# Nanobody mutations against an Agrococcus TfoX N-terminal domain-containing protein

The target was a TfoX N-terminal domain-containing protein from Agrococcus.

Target sequence: MPNRPETLERILAALDPLPIRLQSMFGEHALYCDDRIFAFVCDDTLLLKLVPEAAELTEPLARGEAYPGSKPYGIVEVDRLGDVDWLHETVQTIAATQVPKPRKPSAARSAKPGR

Starting nanobody, numbered sequentially along the chain: QVQLVESGGGLVQPGGSLRLSCAASGFASSGLIIDSMGWFRQAPGQGLEAVAAIDIIGDMIYYADSVKGRFTISRDNSKNTLYLQMNSLRAEDTAVYYCAAEASPRGNPIEYLYYWGQGTLVTVSS

A model of the two together, with the target as the first chain:
Amino acid sequence: MPNRPETLERILAALDPLPIRLQSMFGEHALYCDDRIFAFVCDDTLLLKLVPEAAELTEPLARGEAYPGSKPYGIVEVDRLGDVDWLHETVQTIAATQVPKPRKPSAARSAKPGR
Amino acid sequence: QVQLVESGGGLVQPGGSLRLSCAASGFASSGLIIDSMGWFRQAPGQGLEAVAAIDIIGDMIYYADSVKGRFTISRDNSKNTLYLQMNSLRAEDTAVYYCAAEASPRGNPIEYLYYWGQGTLVTVSS
Repeated sequence: MPNRPETLERILAALDPLPIRLQSMFGEHALYCDDRIFAFVCDDTLLLKLVPEAAELTEPLARGEAYPGSKPYGIVEVDRLGDVDWLHETVQTIAATQVPKPRKPSAARSAKPGR
Repeated sequence: QVQLVESGGGLVQPGGSLRLSCAASGFASSGLIIDSMGWFRQAPGQGLEAVAAIDIIGDMIYYADSVKGRFTISRDNSKNTLYLQMNSLRAEDTAVYYCAAEASPRGNPIEYLYYWGQGTLVTVSS
């Protein structure tokens, strides 16, 4: 099911002012901090990637799949979105373990080769 | 002019294979960034079914349960082309297959616009 705009707005508000980018795939979303993926939002549910570096921070979370057969993710329930310090520390810890994947910049300003 | 053009459909026997292609053009010149692309299908008398989808970054991939293990979605970013490799085809895979793109304007990354190809017919029959 597509994520509701209200769900995305609530999640983004809880993550402000972190440098968050949202990437859509037909109503489901991936979340990036500094262009580093840290979570998915599926069926209105925030799912954090589980990494060893954040194990103590994510230990209390229930586990879920992003889709049938996926590896487990940590479920962030609505009441935890209000724990802003925990949320921001956890997101930044997860993102720091990931390779940045920026959206490609416009190529319209490419310099010509050769002279 | 935004355009999605499918190709590769046709008649094939059960157990056979087909490779669908979808060429995307006109998005950058229209101020649009593609967020994801996918294949949807409609069999006669049925509603539209999502078959497979992939985001432009490659972090999200979806397959319908009915095609998992048989179909593979992929993209060639250098050619801005989406593919669907369909193996072990069955009669129930008979449908018109549509390429679709989800895109956003460069100045508004949370606004999503949807574009569709004209469709390509796949018939799986003896």

All structures and effects on binding here were computational calls from a model's assessment of the interface, not measurements.

## CDR1 and CDR2 along the target's Q23–F26 stretch

When it came to I56D in the binder's CDR2, predicted binding got worse. I56 had only grazed target Q23, and the mutant could not be placed on the target with confidence. So light a contact hardly explained the loss, though the isoleucine may have helped shape its own loop. The starting design remained the current lead.

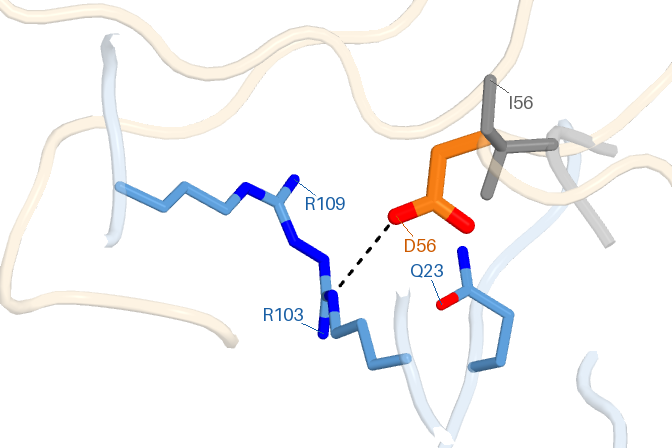
I56D near target Q23, R103 and R109, with the old side chain gray, the new one orange and target residues blue. In every panel, a dashed line is a polar contact in that particular model; a bond that most other predictions lack is treated as absent in the text.

So, the CDR1 mutant S36Y versus the current lead: the mutant was predicted to bind far more weakly. The serine had nestled against target M25 and F26, while the tyrosine version had no reliable binding mode. A large ring probably needed more room than those two hydrophobic residues left.

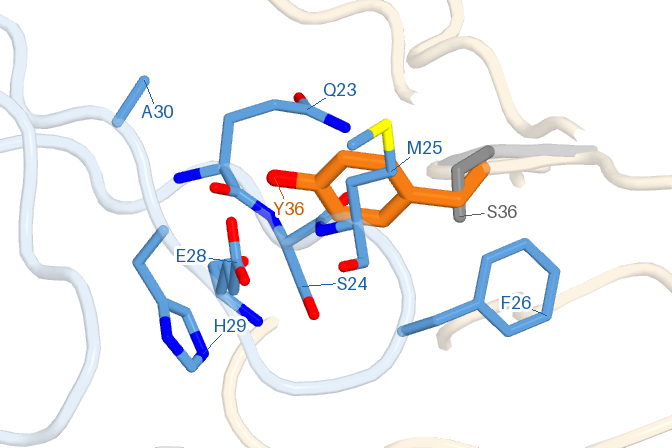
S36Y laid onto the earlier design's pose, with target residues including S24, M25 and F26.

The verdict on D35Q was that it seemed to help modelled binding. Binder D35 had made a backbone hydrogen bond to target Q23 and a salt bridge with R103. Glutamine gave up the salt bridge but kept the backbone bond, added another hydrogen bond to Q23 and rested against S24. Elsewhere, binder Y112 picked up a hydrogen bond to target H29. A longer, neutral amide, able to both donate and accept hydrogen bonds, apparently suited this strand. This mutant became the current lead.

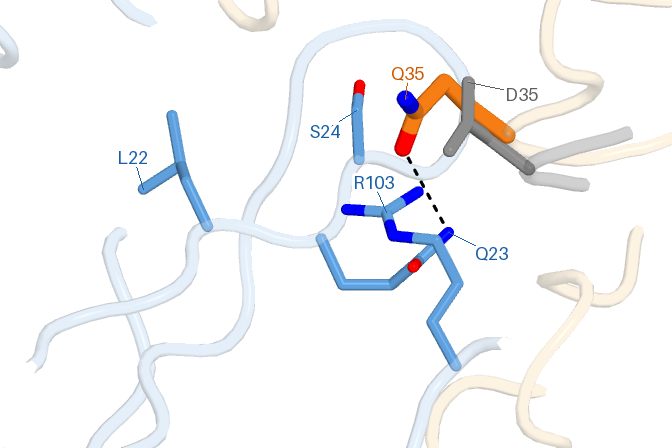
D35Q beside target L22, Q23, S24 and R103.

## Where the target's strand meets the F26 loop

Owing to E102N in CDR3, the modelled complex weakened sharply. Binder E102 had hydrogen-bonded to target S24 and the F26 backbone while lying against F26. With asparagine, no dependable pose emerged. Being shorter and uncharged, it was probably a poor stand-in for a carboxylate reaching into that loop.

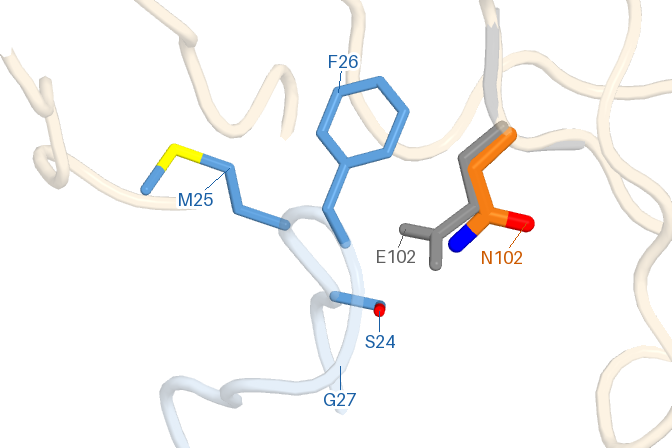
E102N overlaid on the earlier design's pose, next to target S24, M25, F26 and G27.

With the current lead as the baseline, now carrying Q35, S36Y greatly lowered predicted affinity. Here the serine had hydrogen-bonded to the target's F26 backbone as well as touching M25 and F26. The mutant again could not be placed reliably, which suggested a snug site suited to a small polar residue.

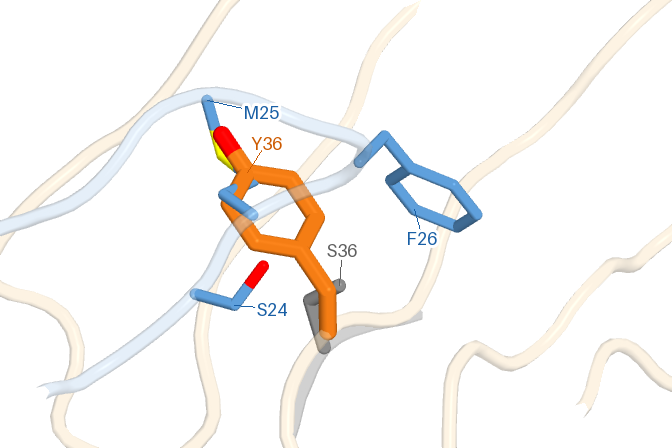
S36Y superimposed on the earlier design's pose, by target S24, M25 and F26.

For the E102L mutant, computed affinity declined steeply. Leucine's side chain could not supply the glutamate's hydrogen bonds to target S24 and the F26 backbone, and the binding mode became uncertain. A greasy residue near a phenylalanine was evidently no substitute for those polar contacts.

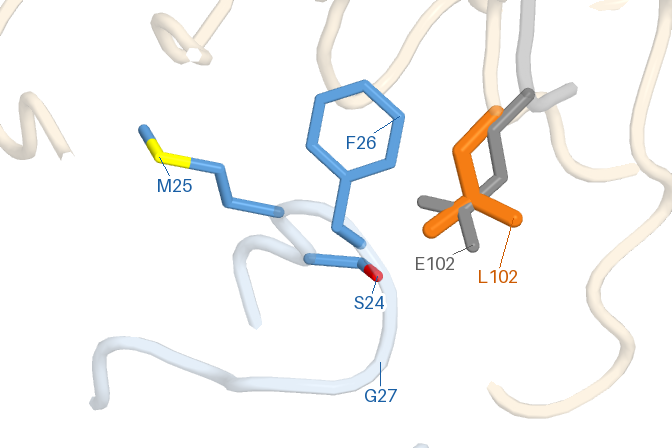
E102L with target S24, M25, F26 and G27.

When it came to D55P in CDR2, predicted binding got much worse. Binder D55 had lain against target Q23 and M25, and the mutant gave no convincing complex. Proline restricts the backbone and removes its amide hydrogen, so it may have distorted a loop that also carried the contact residues I57, D59 and M60. D35Q was still the only mutation kept.

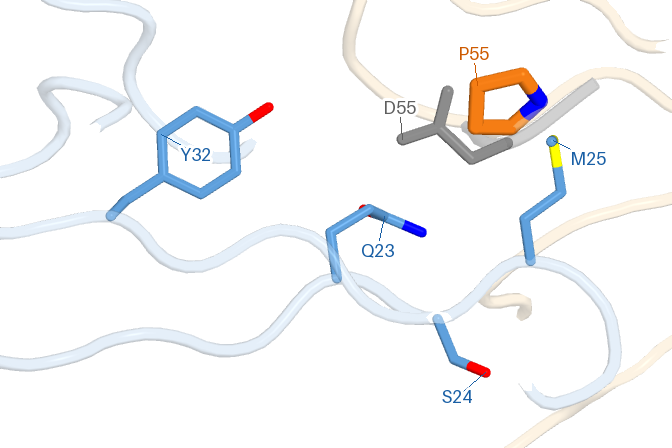
D55P near target Q23, S24, M25 and Y32.

## The CDR3 and CDR1 surfaces

So, the CDR3 mutant Y112L versus the current lead: the mutant was predicted to bind far more tightly. The tyrosine had touched target S24 and hydrogen-bonded to H29. Leucine kept only the S24 contact, but binder I110 now settled against P5 and L8 on a target helix. The smaller side chain plausibly let CDR3 approach that hydrophobic patch, which seemed worth more than the lost hydrogen bond. D35Q/Y112L became the current lead.

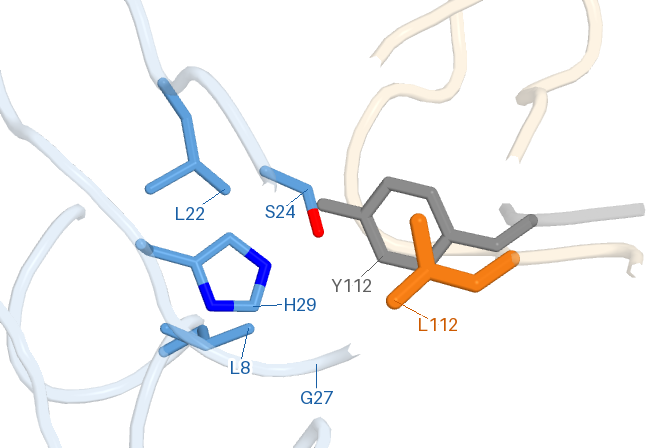
Y112L among target L8, L22, S24, G27 and H29.

The call on I34L in CDR1 was that it seemed to help predicted binding. Isoleucine had brushed target R103, and leucine brushed Q23 instead. Neither contact explained the gain, although moving the side-chain branch away from the backbone may have eased the loop's conformation. The mutation was kept, making D35Q/Y112L/I34L the current lead.

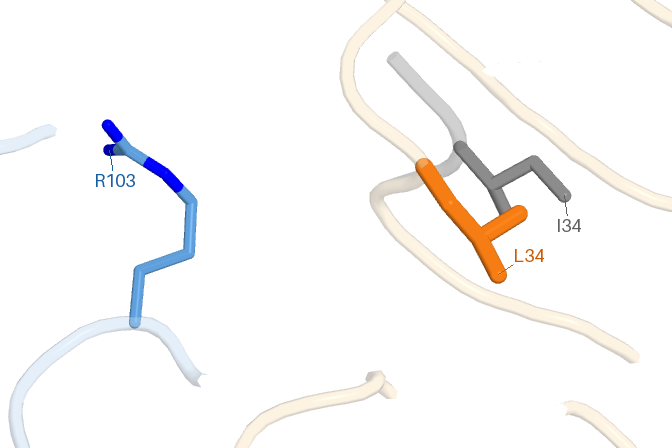
I34L with target R103.

Owing to S36Y on this background, the predicted complex weakened greatly. This time the tyrosine could be placed, and it still touched target M25 and F26, but the serine's hydrogen bond to the F26 backbone was gone. CDR2 suffered too: binder A53, I57 and D59 lost their contacts with target M25, Q23 and I37, respectively. That fitted the idea of a bulky ring wedging the surfaces apart.

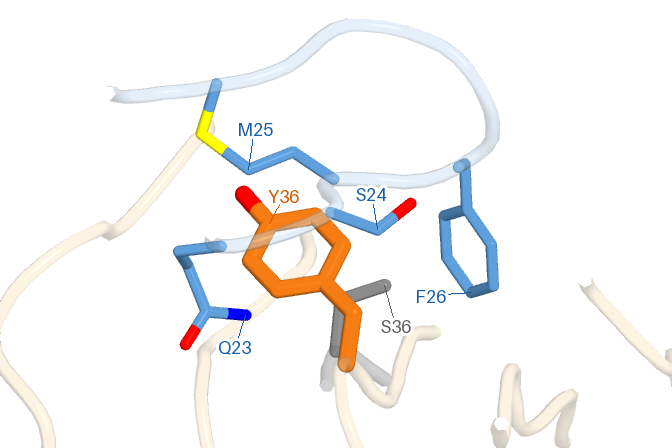
S36Y alongside target Q23, S24, M25 and F26.

Taking the current lead as the baseline, A101I kept expected affinity about level. Both alanine and isoleucine at this CDR3 position only skimmed target F26, so the extra hydrophobic bulk apparently found little to bury itself against. The mutation was not carried forward.

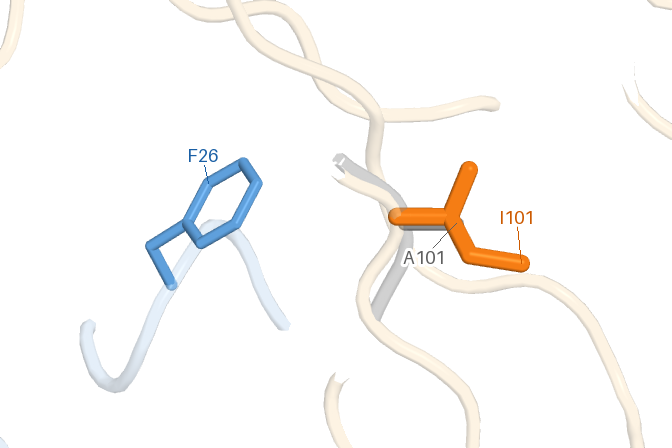
A101I near target F26.

For the Y114F mutant, predicted affinity declined. Either ring at this CDR3 position leaned on target F26, so the contacts did not account for the difference. The tyrosine hydroxyl may have helped organize the binder's own loop or suited a partly exposed site. Y114 stayed.

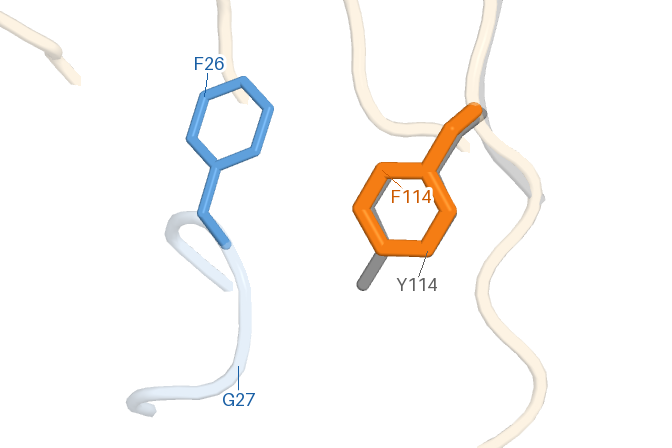
Y114F beside target F26 and G27.

## CDR2 and the start of CDR3

Now, when it came to I56D in the current lead, modelled binding got much worse. Where isoleucine had grazed target Q23, aspartate lay against R103 and formed a salt bridge with it. Binder Q35 also gained a hydrogen bond to R103, and binder S36 and E102 made new contacts with target S24. However, Q35 lost its backbone bond to Q23 and its packing against S24, and binder I33 came off R103. An exposed salt bridge often gains little over contact with water, and this one probably did not repay the disturbance to CDR1 or the loss of the isoleucine.

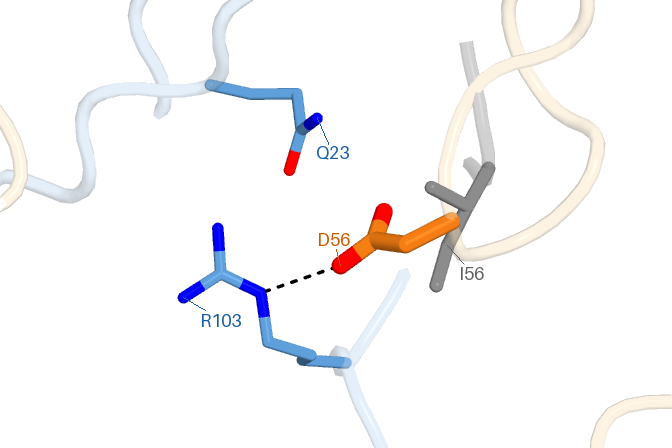
I56D with target Q23 and R103.

So, E102L versus the current lead: the mutant was expected to bind far more weakly. By now the glutamate hydrogen-bonded to target S24 and the backbones of both F26 and G27. Leucine touched S24, M25 and F26 but made none of those bonds. The binder shifted, its M60 losing target Q23 and S24 and its L112 losing S24. Together with E102N, this suggested that the carboxylate held the wider interface in register.

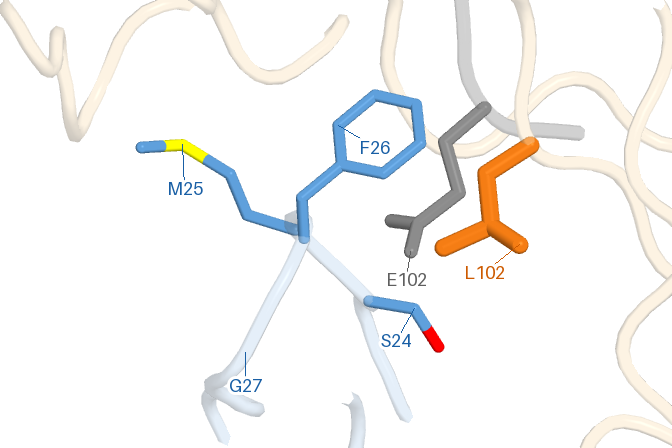
E102L facing target S24, M25, F26 and G27.

The verdict on A101G was that it seemed not to matter for predicted binding. Alanine's faint touch on target F26 gave way to no consistent contact. With larger and smaller residues both tolerated, this side chain probably contributed little, and the current lead kept its alanine.

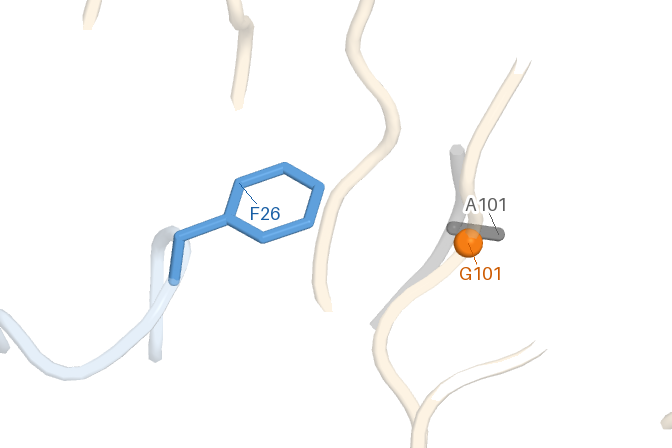
A101G next to target F26.

Owing to D55S, the computed complex weakened. Serine touched target Q23 as aspartate had, but binder I57 lost its contacts with target Q23 and K101, and binder D59 came away from target I37. As with proline, the likely cost lay in how CDR2 presented its other residues. D55 was retained.

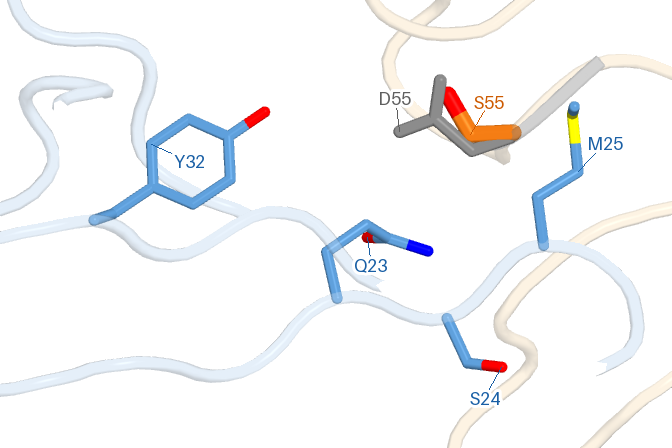
D55S with target Q23, S24, M25 and Y32.

## The interface as a whole

The best design overall was I34L/D35Q/Y112L. It was predicted to bind far better than the start, with a confidently modelled interface.

Final sequence: QVQLVESGGGLVQPGGSLRLSCAASGFASSGLILQSMGWFRQAPGQGLEAVAAIDIIGDMIYYADSVKGRFTISRDNSKNTLYLQMNSLRAEDTAVYYCAAEASPRGNPIELLYYWGQGTLVTVSS

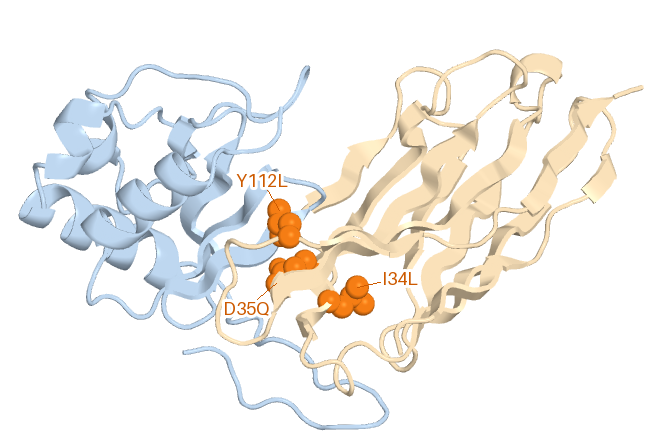
The whole final complex, with the target pale blue, the binder pale orange and the I34L/D35Q/Y112L side chains as orange spheres.

The predictions favored a binder that enclosed target M25 and F26 and hydrogen-bonded to the chain around them. Binder S36, F40, A53, A100 and Y114 surrounded F26, while binder M60 lay across M25 and neighboring strand residues. Among the side chains compared, the preferences were a small serine at 36, a long carboxylate at 102 for the S24–G27 stretch, glutamine at 35 for Q23 and S24, and tyrosine over phenylalanine at 114.

Farther out, they favored leucine at binder position 112, with I110 lying along target P5, L8, E9 and L12, and leucine at 34 for less clear reasons. In CDR2, they favored keeping D55 and I56. Their neighbors I57 and D59, never themselves mutated, reached target Y32 and K101. Binder position 101 accepted glycine, alanine or isoleucine.

The predictions argued against a bulky ring at 36, asparagine or leucine at 102, proline or serine at 55, and aspartate at 56, even when it offered a salt bridge to target R103.